# Fitting a minibinder to phosphoglycerate mutase

The surface covered by this 67-residue minibinder, on a phosphoglycerate mutase from Acetobacteraceae, combined a hydrophobic helical patch with charged side chains and a proline-bearing loop. All structures here were computed, and every effect on binding was estimated from those models rather than measured.

Target sequence: MTEEYAQRNPIKPGGTKILALASGVPDETRRGIIPARDSVASQDSSILAWLRETRLRYPVIAAPDVDLTDVESDAERPLVRETALRDRDHGQWHGRPLRDLSPEDISRWIMDPDHAAPDGESNRMMLDRAGRWLEALPAGTGDLIVIARPTIIRMMLIHALGGGVDMRHHLDVPPSTRSAMSRHTGWRVSLVGAPLSSRDAMPETSGRLAESR

Starting binder: FNVSKEVDPAYDVESLERALSKLTPKQYKKFEKKFKKDAKKVGVEKWGNEDKHTYIILLIQKVLAEG

This is the structural model for those sequences.
């Protein structure tokens, strides 16, 4: 945990608030390919737009695997990269098409919280990683914006709710959304997966899906 | 059967529609049959939308690979 957070966001009575912005997914994911080990999610236009419009001047803590070039170039917005917020480590499965995995491996990958690709990370390990990061934040840490991929943000929310890893089946954090959690003595969650763009909430999106039937 | 009803639209339905558009009508019917069978067997309705999306993409890719 870095003291840079505390210096940029003066100690406040009453704890820490985190506004977590879920990035878009890499193109490989849309094609059914497990992203390469060094894959970076392209800049999410909804996140960029939201950051330009917000009055919030919180420091940004960003996962290493999201492209934030336009945010990093803005000298007036402090940004720190945090390896602990990276997406799930898929070990030897990185870069593989999902269709090449055996049905048994796919079933375990989805249903077994302790299953991991060789040299990879299980869902329980990822939840533990997210929880350790949250609990290690200093008590005087002020308010933060976190930008990361959806799965790690979902793990942060599960931890904040006091849930176990099986809660992953009941909590959705879509790309291009915001979630919110705060800590006084313990964590509380106040927002899960709210769209960053008003277009995502427009009836035209629902109508387009209805017409595609 | 409407695959877009199985996954929250905000969860990247565009990529599902793109993948589905690659199937011939015969392949679509095969995909639909496989998906409905799996839903009964493994309880797919209990899964979060991320896992459903991943599984649907996987199944489309398998049907495409079979020809």
């Amino acid at each position: 945990m870095t003291e840079e957070y505390a210096q940029r966001n003066p100690i406040k009575p009453g704890g820490t608030k985190i506004l977590a912005l879920a990035s878009g997914v890499p193109d490989e994911t849309r094609r059914g390919i497990i992203p390469a080990r060094d894959s970076v999610a392209s800049q999410d236009s909804s996140i960029l737009a939201w950051l330009r419009e917000t009055r919030l001047r919180y420091p940004v803590i960003a996962a290493p695997d999201v492209d934030l070039t336009d945010v990093e170039s803005d000298a007036e917005r402090p940004l720190v990269r945090e390896t602990a917020l990276r997406d799930r480590d898929h070990g030897q499965w990185h870069g593989r098409p999902l269709r090449d995995l055996s049905p048994e491996d796919i079933s375990r990958w989805i249903m077994d919280p302790d299953h991991a690709a060789p040299d990879g990370e299980s869902n329980r390990m990822m939840l533990d990683r997210a929880g350790r990061w949250l609990e290690a934040l200093p008590a005087g840490t002020g308010d933060l914006i976190v930008i990361a991929r959806p799965t790690i943000i979902r793990m942060m929310l599960i931890h904040a709710l006091g849930g176990g890893v099986d809660m992953r089946h009941h909590l959705d954090v879509p790309p291009s959304t915001r979630s919110a959690m705060s800590r006084h003595t313990g964590w509380r969650v106040s927002l899960v997966g709210a769209p960053l763009s008003s277009r995502d909430a427009m009836p035209e999106t629902s109508g387009r899906l209805a017409e595609s039937r | 059967f409407n695959v877009s009803k199985e996954v929250d639209p905000a969860y990247d339905v565009e990529s599902l529609e793109r993948a589905l558009s690659k199937l011939t009508p015969k392949q679509y019917k095969k995909f639909e049959k496989k998906f409905k069978k799996d839903a009964k067997k493994v309880g797919v309705e209990k899964w979060g939308n991320e896992d459903k999306h991943t599984y649907i993409i996987l199944l489309i890719q398998k049907v495409l690979a079979e020809g």

At the start, the binder's third helix set Leu58 against target Leu98 and Ile106, while its Asn49 and Glu50 made polar contacts with target Asp172, Thr151 and Arg154. From the binder's loops, Tyr11 reached target Pro174 and Pro175, and Trp47 covered Ile110 and Met111. Each mutant was made from, and compared with, the incumbent, meaning the best design so far.

## 1. Glu17→Trp

The Glu17→Trp mutant ranked lower and was set aside. Glu17, in the first helix, had no lasting contact with the target, and the mutant could not be placed reliably. No lost interaction explained the result.

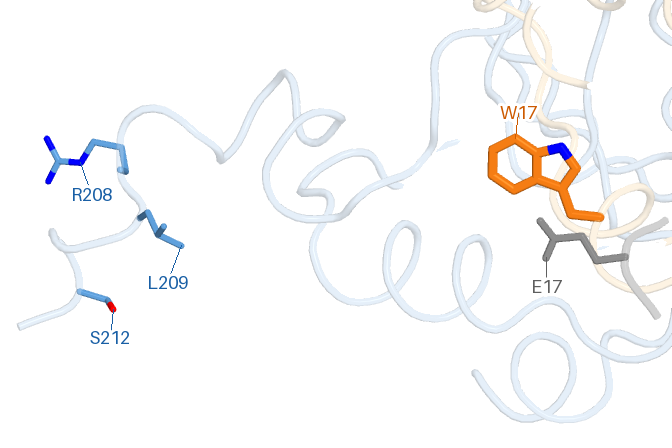
Glu17→Trp, with the old side chain in gray, the new one in orange, and target Arg208, Leu209 and Ser212 in blue. The close-ups each come from a single predicted structure, whose polar contacts are dashed; the discussion ignores those that don't recur across predictions.

## 2. Leu58→Met

With Leu58→Met, predicted binding improved, and the mutant became the incumbent. Both side chains lay against target Leu98 and Ile106. Since the partners stayed the same, the flexible, unbranched methionine may simply have fitted this hydrophobic patch more comfortably.

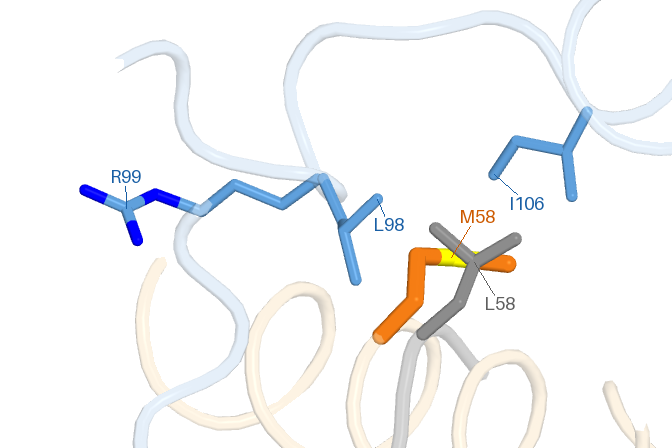
Leu58→Met beside target Leu98, Arg99 and Ile106.

## 3. Lys41→Leu + Asn49→Ser + Glu50→Leu

The Lys41→Leu + Asn49→Ser + Glu50→Leu mutant was predicted to bind far worse and was dropped. Lys41, in the second helix, had no regular partner, but Asn49 had hydrogen-bonded to target Asp172, and Glu50 had made a hydrogen bond to Thr151 and a salt bridge with Arg154. Disrupting these polar links was a plausible cause, although the mutant's placement was uncertain and no single mutation could be blamed.

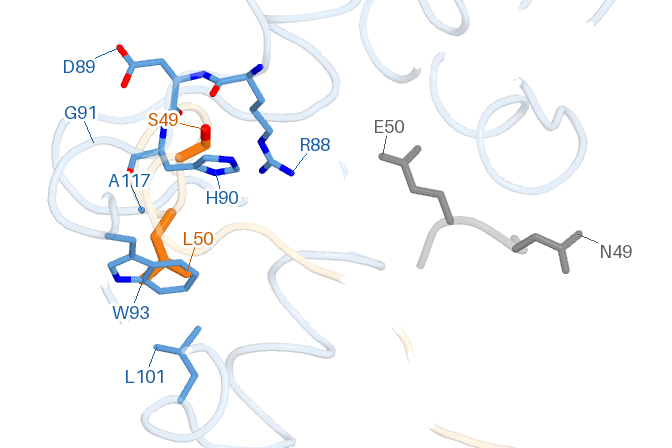
Glu50→Leu + Asn49→Ser, overlaid on the earlier design's pose, with target residues including Arg88, Asp89, His90 and Trp93.

## 4. Gln61→Glu

Gln61→Glu left predicted binding about unchanged and was not kept. This third-helix glutamine already rested against target Arg99, and glutamate added a salt bridge to it. Charge pairs near solvent often yield little, because both partners must give up favorable contacts with water.

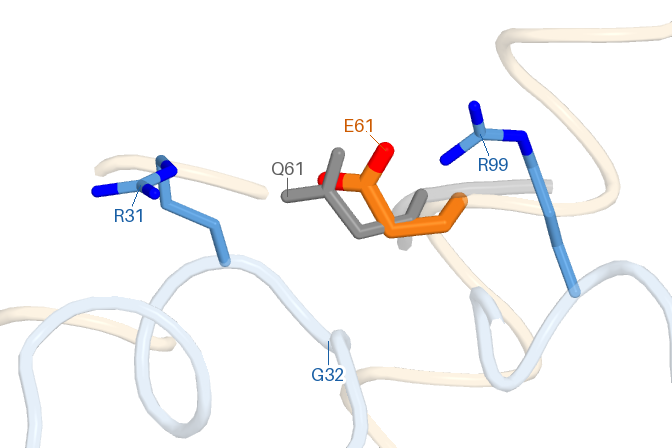
Gln61→Glu with target Arg31, Gly32 and Arg99.

## 5. Gly48→Tyr

The predicted effect of Gly48→Tyr was strongly negative, so glycine stayed. Located in the loop just before the third helix, it had only grazed target His169 and Asp172. The mutant gave no trustworthy complex. A bulky ring may have lacked room, or the loop may have needed glycine's unusual backbone freedom.

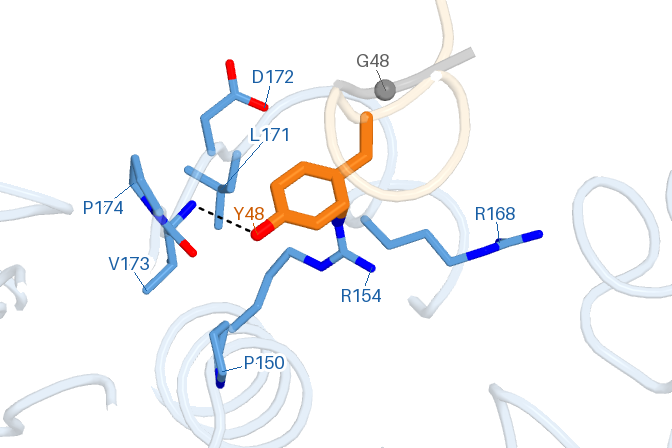
Gly48→Tyr among target residues including Arg154, Arg168, Leu171 and Asp172.

## 6. Leu16→Ile

Leu16→Ile ranked level with the incumbent, which was retained. Neither side chain engaged the target consistently from this first-helix position. Elsewhere, binder Thr54 gained a contact with target Trp109 while binder Ile57 lost one with Gly32, with no evident net benefit.

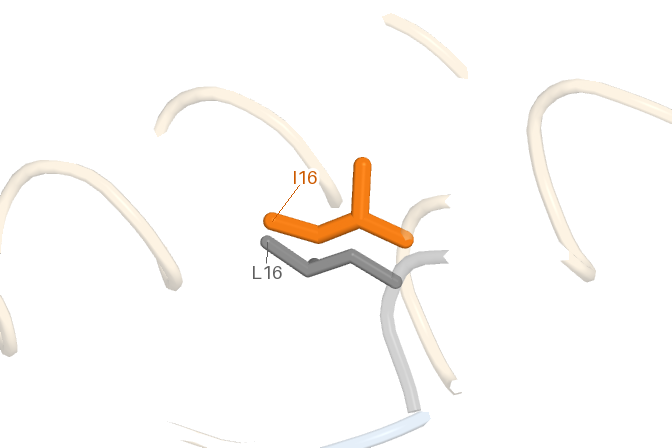
Leu16→Ile, with no target residue near enough to be drawn.

## 7. Ile57→Met

Ile57→Met was expected to enhance affinity greatly and was carried forward. From the third helix, isoleucine had touched target Gly32; methionine kept that contact and also reached Leu98. Binder Met58 gained target Pro103, and binder Tyr11 gained a hydrogen bond to Asp172, though Asn49 lost its backbone bond to that residue. The longer side chain probably helped seat the helix on the hydrophobic patch.

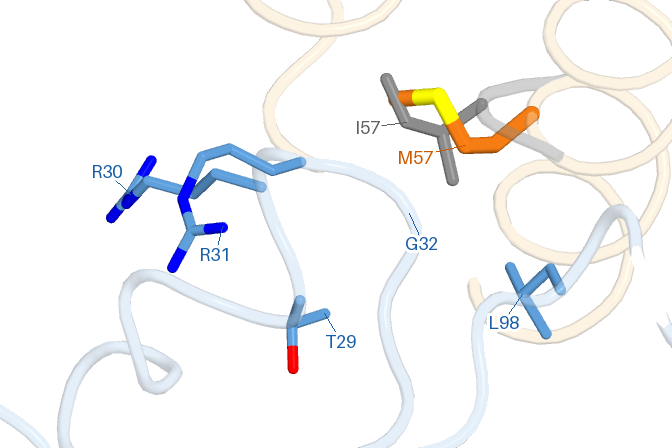
Ile57→Met with target Thr29, Arg30, Arg31, Gly32 and Leu98.

## 8. Tyr55→Phe

Tyr55→Phe reduced predicted binding and was discarded. Either ring, in the third helix, only brushed target Pro103 and Ile106, and the mutant even gained a salt bridge between binder Lys41 and target Glu104. The contacts did not reveal why removing the hydroxyl was costly.

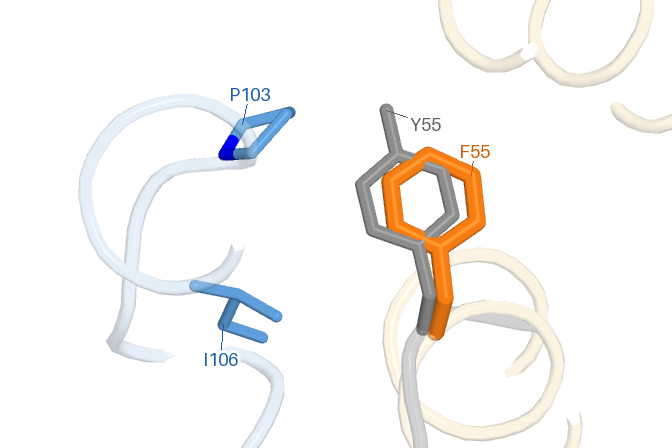
Tyr55→Phe near target Pro103 and Ile106.

## 9. Lys62→Tyr

The Lys62→Tyr mutant was predicted to bind worse, and lysine remained. Late in the third helix, it had hydrogen-bonded to the backbone of target Arg99 and Leu101 while lying along Arg99, Ser102 and Pro103. Tyrosine kept only Pro103, and binder Tyr11 also lost its packing against Val173. Lysine's flexible chain and ammonium tip can serve several backbone carbonyls at once, which a rigid phenol apparently could not match.

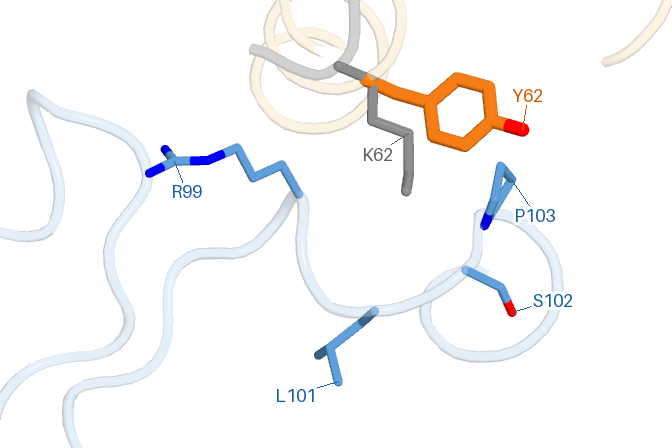
Lys62→Tyr alongside target Arg99, Leu101, Ser102 and Pro103.

## 10. Thr54→Ile

For Thr54→Ile, the predicted effect was roughly neutral, and the incumbent stood. Isoleucine preserved this third-helix position's contact with target Leu98 and added Trp109. Binder Val42 gained Met111 and binder Gln61 gained Arg31 and Gly32, while Tyr11 no longer packed against target Val173. Additional contacts alone did not ensure a higher rank.

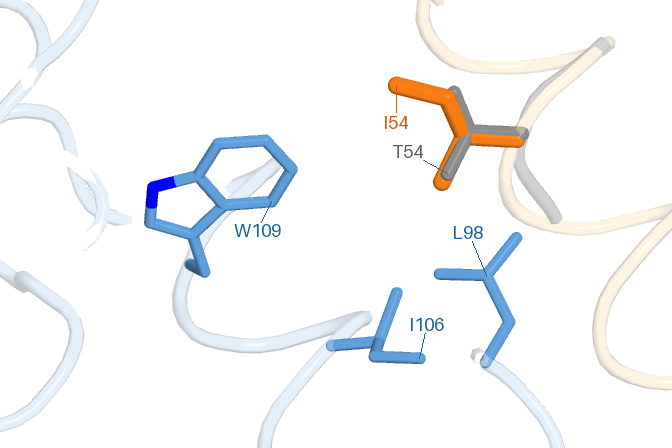
Thr54→Ile with target Leu98, Ile106 and Trp109.

## 11. Tyr11→Lys

Tyr11→Lys ranked far lower and was rejected. The loop tyrosine had lain across target Asp172, Val173 and Pro174, hydrogen-bonding to Asp172 and the Val173 backbone. Lysine might have seemed a natural partner for the aspartate, but the mutant had no dependable binding position. The broad aromatic face probably mattered more than a complementary charge.

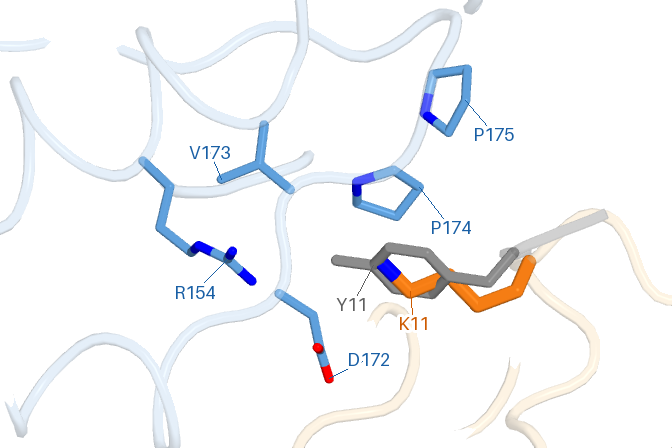
Tyr11→Lys with target Arg154 and the stretch from Asp172 to Pro175.

## 12. Thr54→Gln + Met57→Asn + Gln61→Asp

Together, Thr54→Gln + Met57→Asn + Gln61→Asp were expected to reduce affinity sharply, and none was kept. Along the third helix, Gln54 added target Trp109 and Asp61 formed a salt bridge with Arg99, but Asn57 left Gly32 and Leu98 for Arg30. Among other shifts, binder Met58 exchanged Pro103 and Ile106 for Arg99. Poorer hydrophobic coverage was a likely cause, though the three mutations' shares could not be separated.

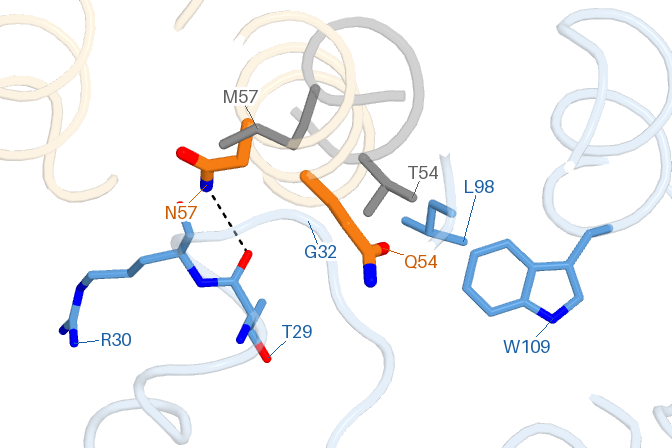
Met57→Asn + Thr54→Gln with target Thr29, Arg30, Gly32, Leu98 and Trp109.

## 13. Glu50→Trp

Predicted binding fell with Glu50→Trp, so glutamate was retained. Tryptophan touched target Val25, Pro150 and Pro175 and hydrogen-bonded to the Val173 backbone, but gave up the links to Thr151 and Arg154. Binder Tyr11 also lost its hydrogen bonds, although Asn49 regained its backbone bond to target Asp172. The new packing apparently did not repay the polar losses.

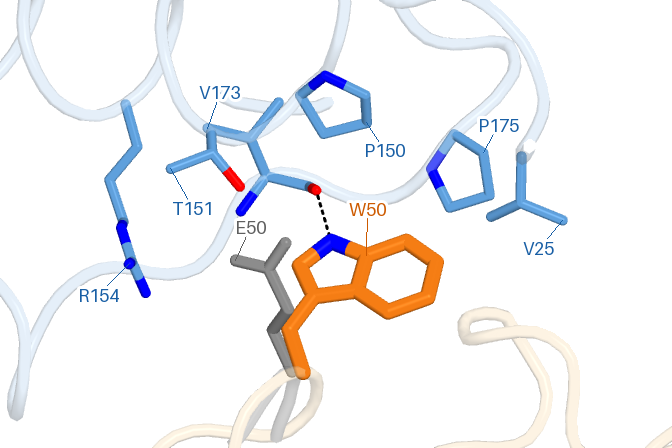
Glu50→Trp amid target residues including Val25, Pro150, Thr151 and Arg154.

## 14. Tyr11→Phe + Val42→Tyr + Trp47→Met

The Tyr11→Phe + Val42→Tyr + Trp47→Met mutant ranked higher and became the incumbent. Phe11 still covered target Asp172, Val173 and Pro174, without tyrosine's hydrogen bonds. In the second helix, Val42 had scarcely reached target Ser107 and Met111, whereas Tyr42 settled against Pro103, Glu104 and Ser107. Met47 kept target Ile110 and Met111 but lost Ser107, and binder Tyr55 closed onto Pro103. The wider reach at position 42 may have helped, but no mutant tested it alone.

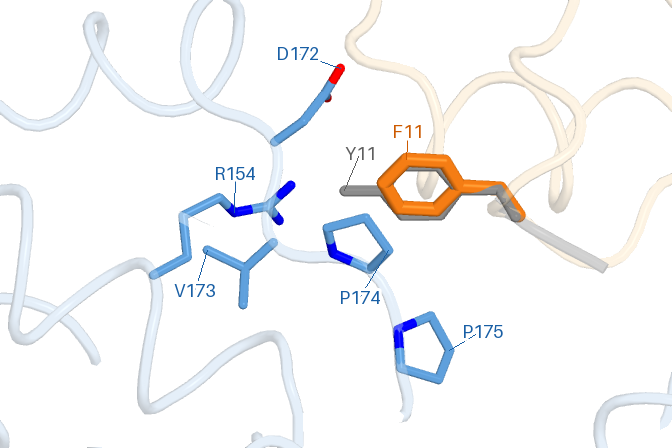
Tyr11→Phe beside target Arg154, Asp172, Val173, Pro174 and Pro175.

## 15. Lys46→Ile

Lys46→Ile had a large negative predicted effect and was not adopted. The loop lysine had only skimmed target Met111 and His169, and isoleucine made fuller contact with Met111. However, binder Phe11 traded Asp172 for Pro175, and binder Met57 lost Gly32. These distant changes suggested a shifted fit, without clearly explaining so large a drop.

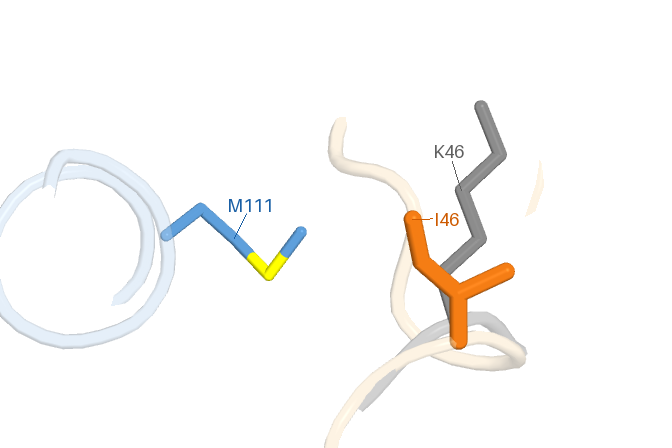
Lys46→Ile next to target Met111.

## 16. Ala10→Ile + Gly43→Met + Glu50→Asp

With Ala10→Ile + Gly43→Met + Glu50→Asp, predicted binding was essentially unchanged, and the incumbent stayed. The larger loop residues found no new partners: Ile10 still met target Pro174, and Met43 remained at the edge of Met111. Asp50 preserved the salt bridge with target Arg154 but not the bond to Thr151, and binder Ser15 lost Arg30. Charge thus seemed the more important feature at position 50, although the accompanying mutations could have masked a cost.

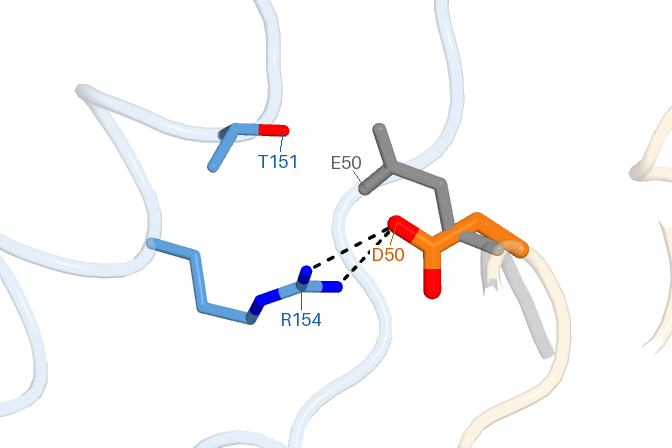
Glu50→Asp with target Thr151 and Arg154.

## 17. Asp38→Tyr

Asp38→Tyr ranked about the same and was left out. In the second helix, tyrosine turned a marginal contact with target Pro103 into a full one. Binder Tyr42 and Tyr55 both stopped packing against that proline, though Tyr55 gained a hydrogen bond to its backbone. The rings may have been competing for one small surface.

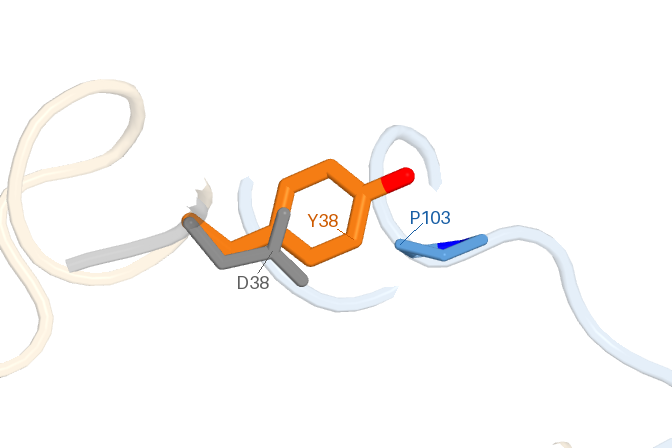
Asp38→Tyr near target Pro103.

## 18. Gln61→Glu

Made on the current incumbent, Gln61→Glu again had no appreciable predicted effect and was not retained. Glutamine now hydrogen-bonded to the backbone of target Arg31 and touched Gly32 and Arg99. Glutamate kept only Arg99, adding a salt bridge in what appeared to be an even exchange.

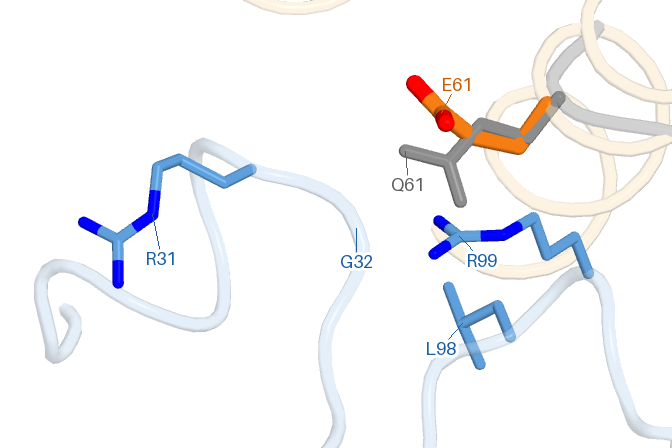
Gln61→Glu with target Arg31, Gly32, Leu98 and Arg99.

## The resulting design and the target's preferences

The best design overall was mutant 14, carrying Tyr11→Phe + Val42→Tyr + Trp47→Met + Ile57→Met + Leu58→Met. It was predicted to bind far better than the start, and its interface was modelled with confidence.

Final binder: FNVSKEVDPAFDVESLERALSKLTPKQYKKFEKKFKKDAKKYGVEKMGNEDKHTYIMMLIQKVLAEG

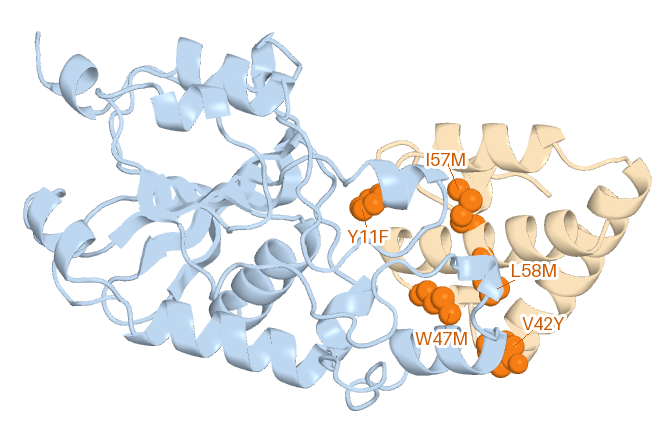
The whole final complex, with the target in pale blue, the binder in pale orange, and side chains that differ from the start as orange spheres.

The predictions favored a third helix with flexible hydrophobic side chains at its center and polar anchors toward both ends. Methionines at binder positions 57 and 58, each an improvement on its own, together covered target Gly32, Leu98, Pro103 and Ile106. At one end, an acidic residue at 50 paired with target Arg154, beside the bond from binder Asn49 to Asp172. At the other, binder Lys62 held the target backbone at Arg99 and Leu101.

Around this core, the models favored an aromatic ring at binder position 11 against the target's Asp172 to Pro174 loop, tyrosine over phenylalanine at 55, and glycine over tyrosine at 48. Binder Tyr42 and Met47 suited the target helix from Pro103 to Met111, though they were supported only as part of a combination.

The changes to avoid, by these predictions, were trading the charged anchors for bulky rings, placing polar residues at 54, 57 and 61 together, and introducing Lys11, Trp17 or Ile46 into the binder. Extra packing from 38 or 54 and a salt bridge from 61 brought no clear predicted gain, so a new contact was best judged alongside whatever it displaced.